Client: The target is methylated-DNA--[protein]-cysteine S-methyltransferase.

Target sequence: MLITRRHSTALGSVSSTWTAKGLYSVAIGDDPSRLTDRRDANDSSVDPWEFDESVIDTFDRHIVDYCRTGQGTFDEVVVDPAGWTPFMQRVYQCCRQIQPGDTMTYKQLAAAAGNEKASRAVGAAMSRNRILLVIPCHRVLAANGQLRGFSAPGGLATKQSLLDLENCVESQPLFAADTATMQAT

Starting minibinder: MSEREQFEIRVDYFTDEDFDKFKEAMEAKGVKANFDIDYGGPNAAKKYKKLLDQMFAFYLKYLKN

Co-folded model of the target and the binder:
Amino acid sequence: MLITRRHSTALGSVSSTWTAKGLYSVAIGDDPSRLTDRRDANDSSVDPWEFDESVIDTFDRHIVDYCRTGQGTFDEVVVDPAGWTPFMQRVYQCCRQIQPGDTMTYKQLAAAAGNEKASRAVGAAMSRNRILLVIPCHRVLAANGQLRGFSAPGGLATKQSLLDLENCVESQPLFAADTATMQAT
Amino acid sequence: MSEREQFEIRVDYFTDEDFDKFKEAMEAKGVKANFDIDYGGPNAAKKYKKLLDQMFAFYLKYLKN
């Protein structure tokens, strides 16, 4: 079973796709020619939901609230890991732990996932992330701190907007003990 | 588990040196592939899928046996 939900948010259109096993994808950006609604509308005879389907409606509210505030997590969302290798699952698990307002480099994420020498493989995993926001690849940056390199549909403008939104409250700098240094703008 | 899936699992553990060795082997057989993907850039997923397809075809032809 495949269900697609679409939301108007402060960041534009967001869609989610769900299988019987959980959240399969989240896409950002409104291109009707690229959206795929259910193609097999009558496959309800195949698989019942393996999770509480009320999570879908809860997620709809959380995604809209997140896009407005830059706050909140999706820790309770069950994801569908179809097609993920064991390494990808570990990388995505580590990536999900990055809080709003925090970032990691690809090398730091590779180390967290257990192989610091696999930065290219982590980069590939980030570029293949189909579940935006819930797996927050926009919080993974190049070593030089640049915000470039958003691999998902929706492009770099969306990545910039997400990071800006998560930092719209100056209360979340990495060195919270001295905010005077952050006021040099 | 398909051979493609098993291959992808193996590639997920590739270091930069492992990719360089694969690139050299492919070049020695005249196979061109783009190993210099900016994984933070646009279209990285599409470029990587193309590279994986080429590496898997090479694996099946020359390395599997």

Consultant: The structures and binding outcomes here are all predictions, with no measurements behind them.

Client: What does Y13E do? Y13, in the binder's first helix, rests against target F87.

Consultant: The modelled interaction gets stronger, and this mutant becomes the parent. E13 still meets F87, and adds a salt bridge to target R90 and a backbone hydrogen bond with target N115. Binder D12 also gains a salt bridge to target R128, and binder D16 a hydrogen bond to target S119's backbone. An acid probably suits this arginine-rich surface.

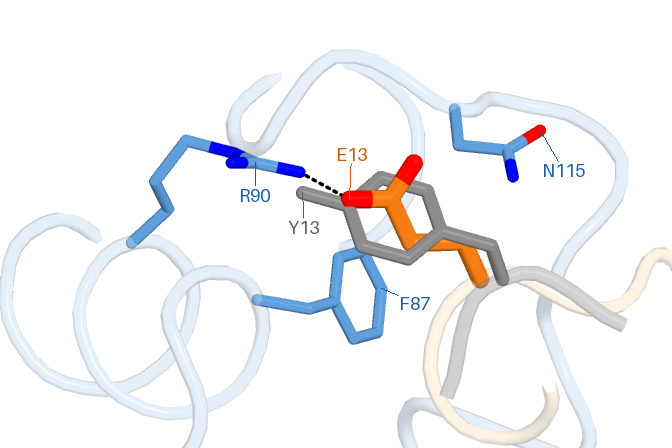
Y13E beside target F87, R90 and N115, with the old side chain gray, the new one orange and target residues blue. Only one of the repeated predictions is pictured each time, with dashes for its possible hydrogen bonds; the text goes by what most predictions agree on, which may be fewer bonds.

Client: And E17A with G41A? Binder E17 has no lasting target contact, while loop residue G41 grazes target G149.

Consultant: Predicted affinity is about the same, so the parent stays. A17 makes no lasting contact either, A41 only brushes target R148 and G149, and binder E13 loses its packing against target F87. The alanines seem to add little.

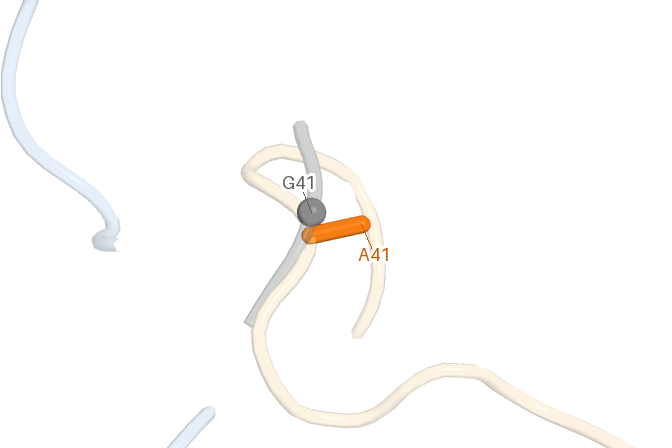
G41A, with no target residue near enough to draw.

Client: What about D16R? In the second helix, D16 hydrogen-bonds to the backbone of target K117, S119 and R120, and lies against R120.

Consultant: This swap is expected to reduce affinity sharply. The mutant cannot be placed reliably on the target, so its contacts are unknown. Arginine probably cannot reproduce aspartate's hydrogen bonds, and it brings positive charge to an already positive patch.

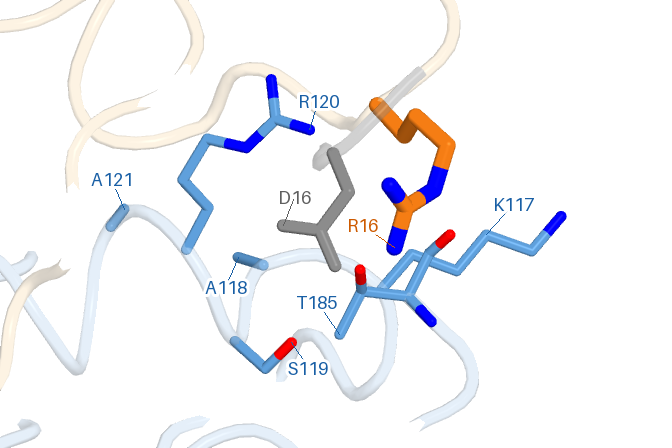
D16R beside target residues K117 through A121.

Client: How do F14N, Y39K and A45R fare together? Loop residue Y39 lies against target R120, G123 and A124. F14 skims target A118 and A121, and A45 skims target S127 and R128.

Consultant: The modelled interaction gets much weaker, with no dependable binding arrangement. Two added positive charges near target arginines may be responsible, though two aromatic rings also disappear, and the effects cannot be separated.

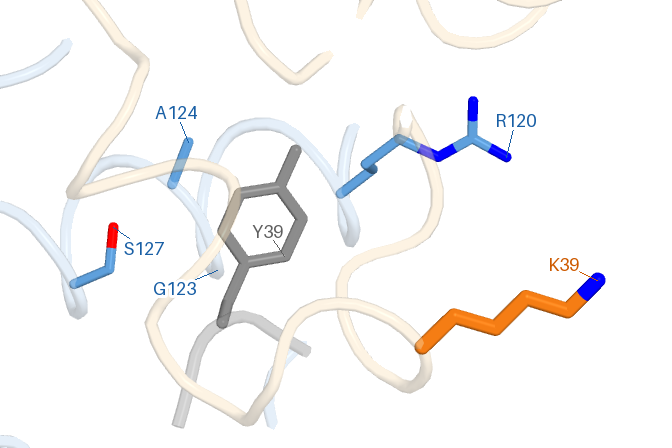
Y39K, overlaid on the parent's pose, near target R120, G123, A124 and S127.

Client: What of F35W with Y48L? F35 just reaches target R120, and Y48, in the third helix, sits against target A124 and R128.

Consultant: The pair is expected to hurt. L48 keeps both neighbors, but W35 has no stable contact, and binder I9 loses its packing against target T85. Leucine may cover the patch less well than tyrosine, although either swap could be the cause.

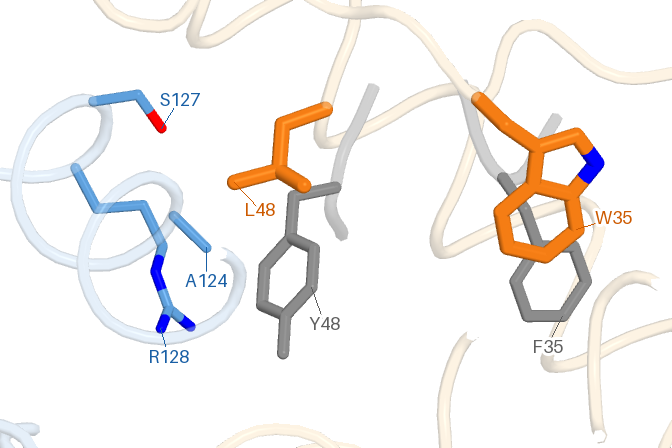
Y48L and F35W with target A124, S127 and R128.

Client: Does F19Y matter? F19, in the second helix, leans on target R120.

Consultant: Expected affinity is essentially unchanged, and the parent keeps F19. Y19 leans on the same arginine, suggesting that the ring makes the contact and the hydroxyl adds little.

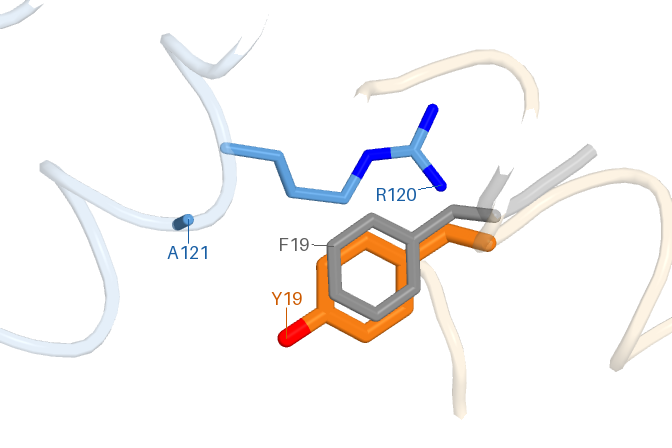
F19Y beside target R120 and A121.

Client: And Y39L with Y48F? Y39 touches target R120, G123 and A124, while Y48 touches target A124 and R128.

Consultant: Together they are expected to reduce affinity. L39 retains only G123, F48 retains only A124, and binder E13 loses its backbone hydrogen bond with target N115. Reduced packing against the arginines is a plausible cause, but neither swap is tested alone.

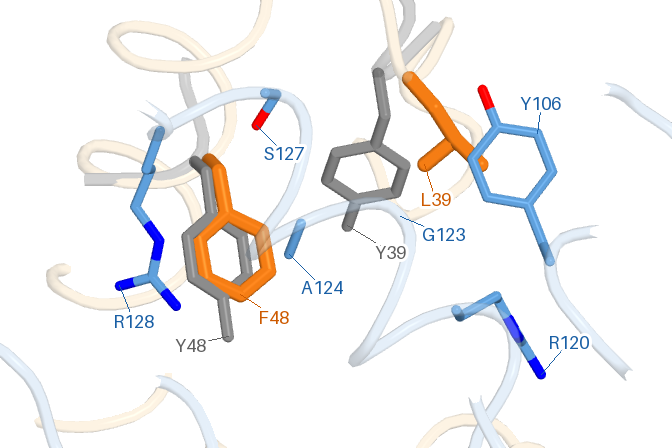
Y39L and Y48F near target R120, G123, A124 and R128.

Client: What happens with D12E, F19L and Y48R? D12 hydrogen-bonds to target T85, nestles against T85 and F87, and pairs with target R128. F19 meets target R120, and Y48 meets target A124 and R128.

Consultant: The modelled interaction becomes far weaker. E12 keeps the salt bridge but trades T85 and F87 for target M88, while L19 still meets R120. R48 loses A124 and puts its positive charge near R128, so repulsion probably contributes. Binder I9, E13 and Y39 also lose contacts.

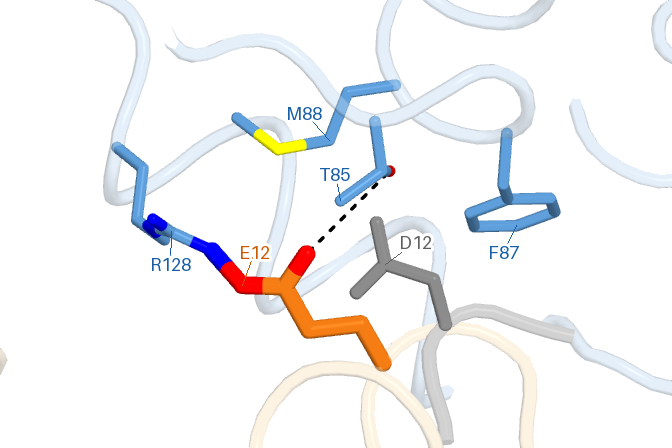
D12E among target T85, F87, M88 and R128.

Client: How about E13M with A44L? E13 engages target F87, R90 and N115, and A44, in the third helix, lightly touches target S127.

Consultant: A large loss of affinity is expected, and no convincing complex emerges. Methionine cannot form the salt bridge to R90, which is a likely cost, though the bulkier leucine might also crowd S127.

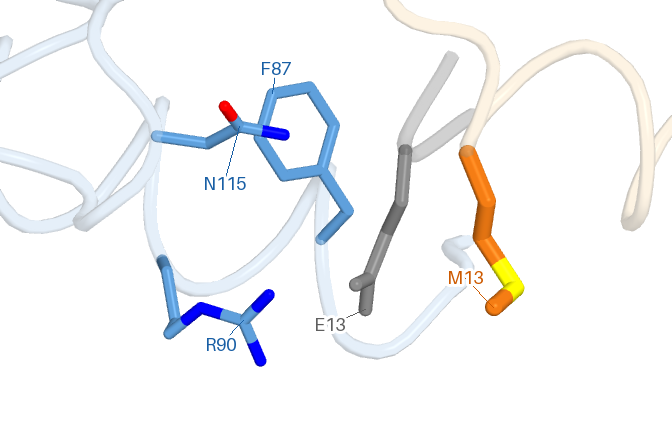
E13M beside target F87, R90 and N115.

Client: What do D12E, F14G and D16R do? D12 contacts target T85, F87 and R128, F14 grazes target A118 and A121, and D16 holds the target backbone at K117, S119 and R120.

Consultant: They are expected to hurt badly, leaving the binder's position uncertain. D16R has a similar effect alone and could account for this, so the mutant says little about the other swaps.

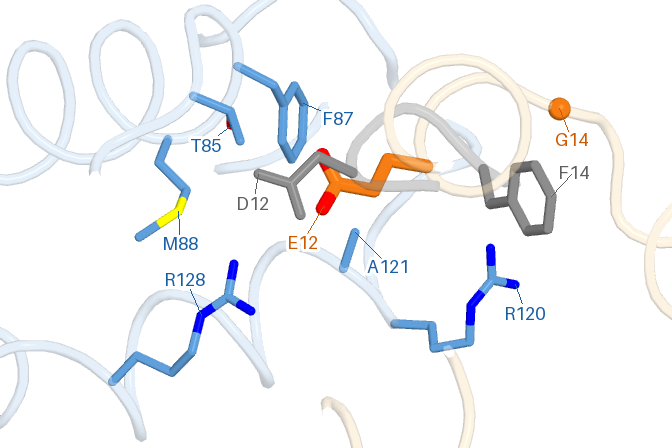
D12E and F14G near target T85, F87, A121 and R128.

Client: And D12S with K50E? D12 has those same contacts with target T85, F87 and R128, while K50, in the third helix, has no regular target partner.

Consultant: The modelled interaction gets much stronger, and both swaps join Y13E in the parent. S12 keeps the hydrogen bond and packing with T85 but gives up F87 and the R128 salt bridge. Binder Y39 also loses its packing against target R120, and E50 finds no partner. These contacts do not explain the gain. Serine may fit more easily, or E50 may improve the overall charge balance, but neither can be credited alone.

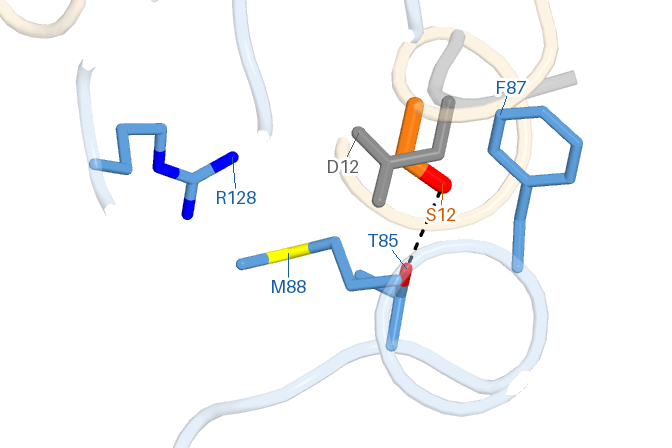
D12S among target T85, F87, M88 and R128.

Client: What about the loop swaps F14I, D38T and Y39L? F14 brushes target A118 and A121, D38 has no stable contact, and Y39 now rests on target G123.

Consultant: This combination is expected to enhance affinity, and it becomes the parent. I14 stays peripheral, T38 settles against target R120 and G123, and L39 only skims target S127 and R148. Binder I37 gains packing against target A124 and a backbone hydrogen bond with S127, which binder A44 now presses against too. Binder D16 and F19 lose some packing. The loop may be reseating so that neighbors take over from Y39, which could explain why Y39L appears in mutants with opposite outcomes.

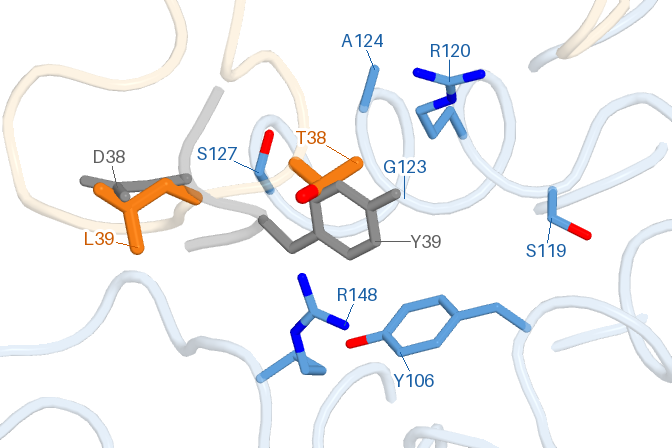
Y39L and D38T near target R120, G123, A124, S127 and R148.

Client: How does E13Y with D20E turn out? E13 lies against target F87 and pairs with target R90, while D20, in the second helix, pairs with target R120.

Consultant: Affinity is expected to fall steeply, and the mutant has no trustworthy placement. Restoring tyrosine removes the charge that pairs with R90, a likely cost. E20 remains acidic, but its extra length might disturb the pairing with R120.

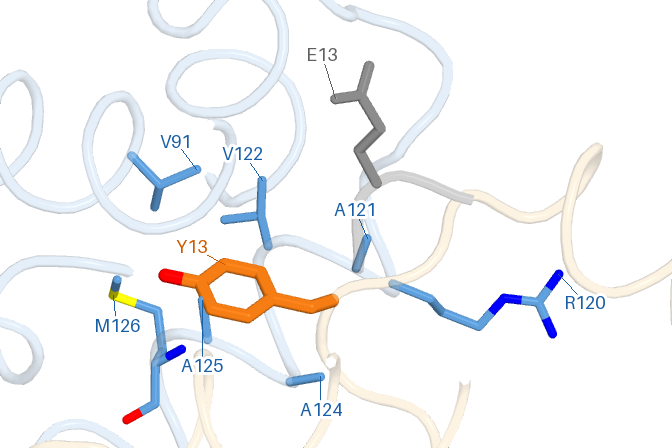
E13Y, overlaid on the parent's pose, with target V91, R120, A121 and A124 among the residues drawn.

Client: And E13D with Y48F? E13 contacts target F87 and R90, and Y48 contacts target A124 and R128.

Consultant: The modelled interaction is much weaker, without a reliable complex to inspect. Aspartate may be too short to span F87 and reach R90, so charge alone may not suffice. Y48F could share the blame, since both mutants lacking just that position's hydroxyl are predicted to lose affinity.

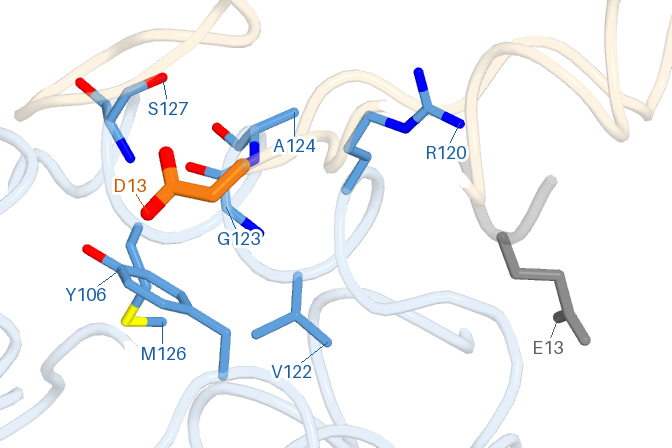
E13D, overlaid on the parent's pose, with target Y106, R120, G123 and S127 among the residues drawn.

Client: What does E13R do alone, replacing the glutamate that meets target F87 and R90?

Consultant: It is expected to hurt severely, and no credible binding position is found. Reversing the charge probably turns attraction to R90 into repulsion.

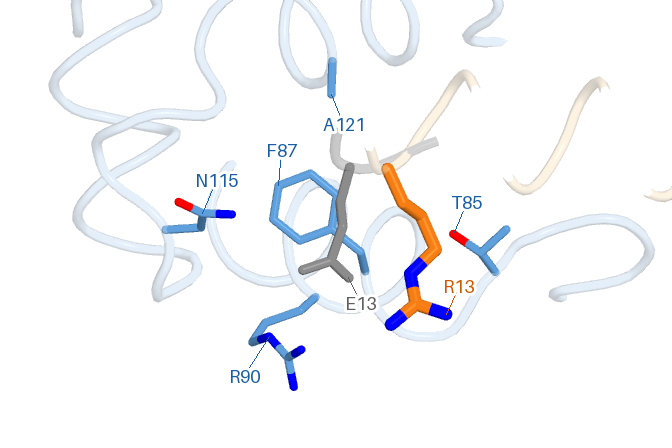
E13R beside target T85, F87, R90, N115 and A121.

Client: Which design comes out best overall?

Consultant: The parent carrying D12S, Y13E, F14I, D38T, Y39L and K50E. Its interface is confidently predicted, and its modelled interaction is much stronger than the starting design's.

Final sequence: MSEREQFEIRVSEITDEDFDKFKEAMEAKGVKANFDITLGGPNAAKKYKELLDQMFAFYLKYLKN

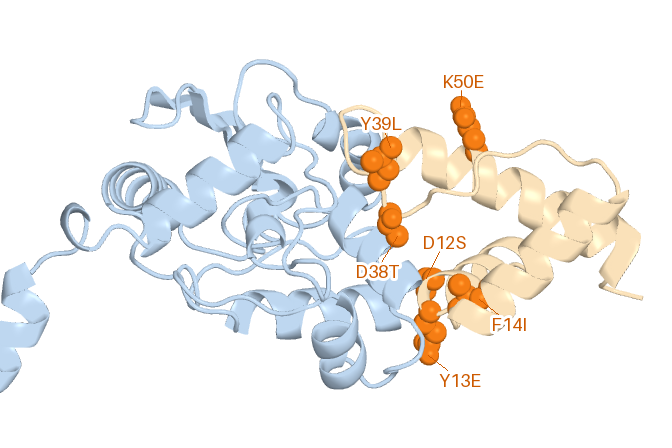
The final complex, with the target pale blue, the binder pale orange and side chains that differ from the start as orange spheres.

Client: So what does this target want from a binder?

Consultant: The predictions favor well-placed acids facing its arginines. The clearest cases are binder E13, against target F87 and R90, and binder D16, which holds the target backbone at K117, S119 and R120. Binder D16 and D20 both form salt bridges with R120, while phenylalanine or tyrosine at binder position 19 lies against it.

Around these, they favor a small hydrogen-bonding serine at binder position 12, which joins I9 against target T85, and tyrosine at 48 over target A124 and R128. Binder I37, T38 and A44 supply close packing along the target helix from R120 to S127. These preferences are less certain, because they rest on combined swaps or contacts alone.

They argue against arginine at binder positions 13 and 16 and, more tentatively, against positive charge at 39, 45 or 48, glutamate at 12, and a shorter or uncharged side chain at 13.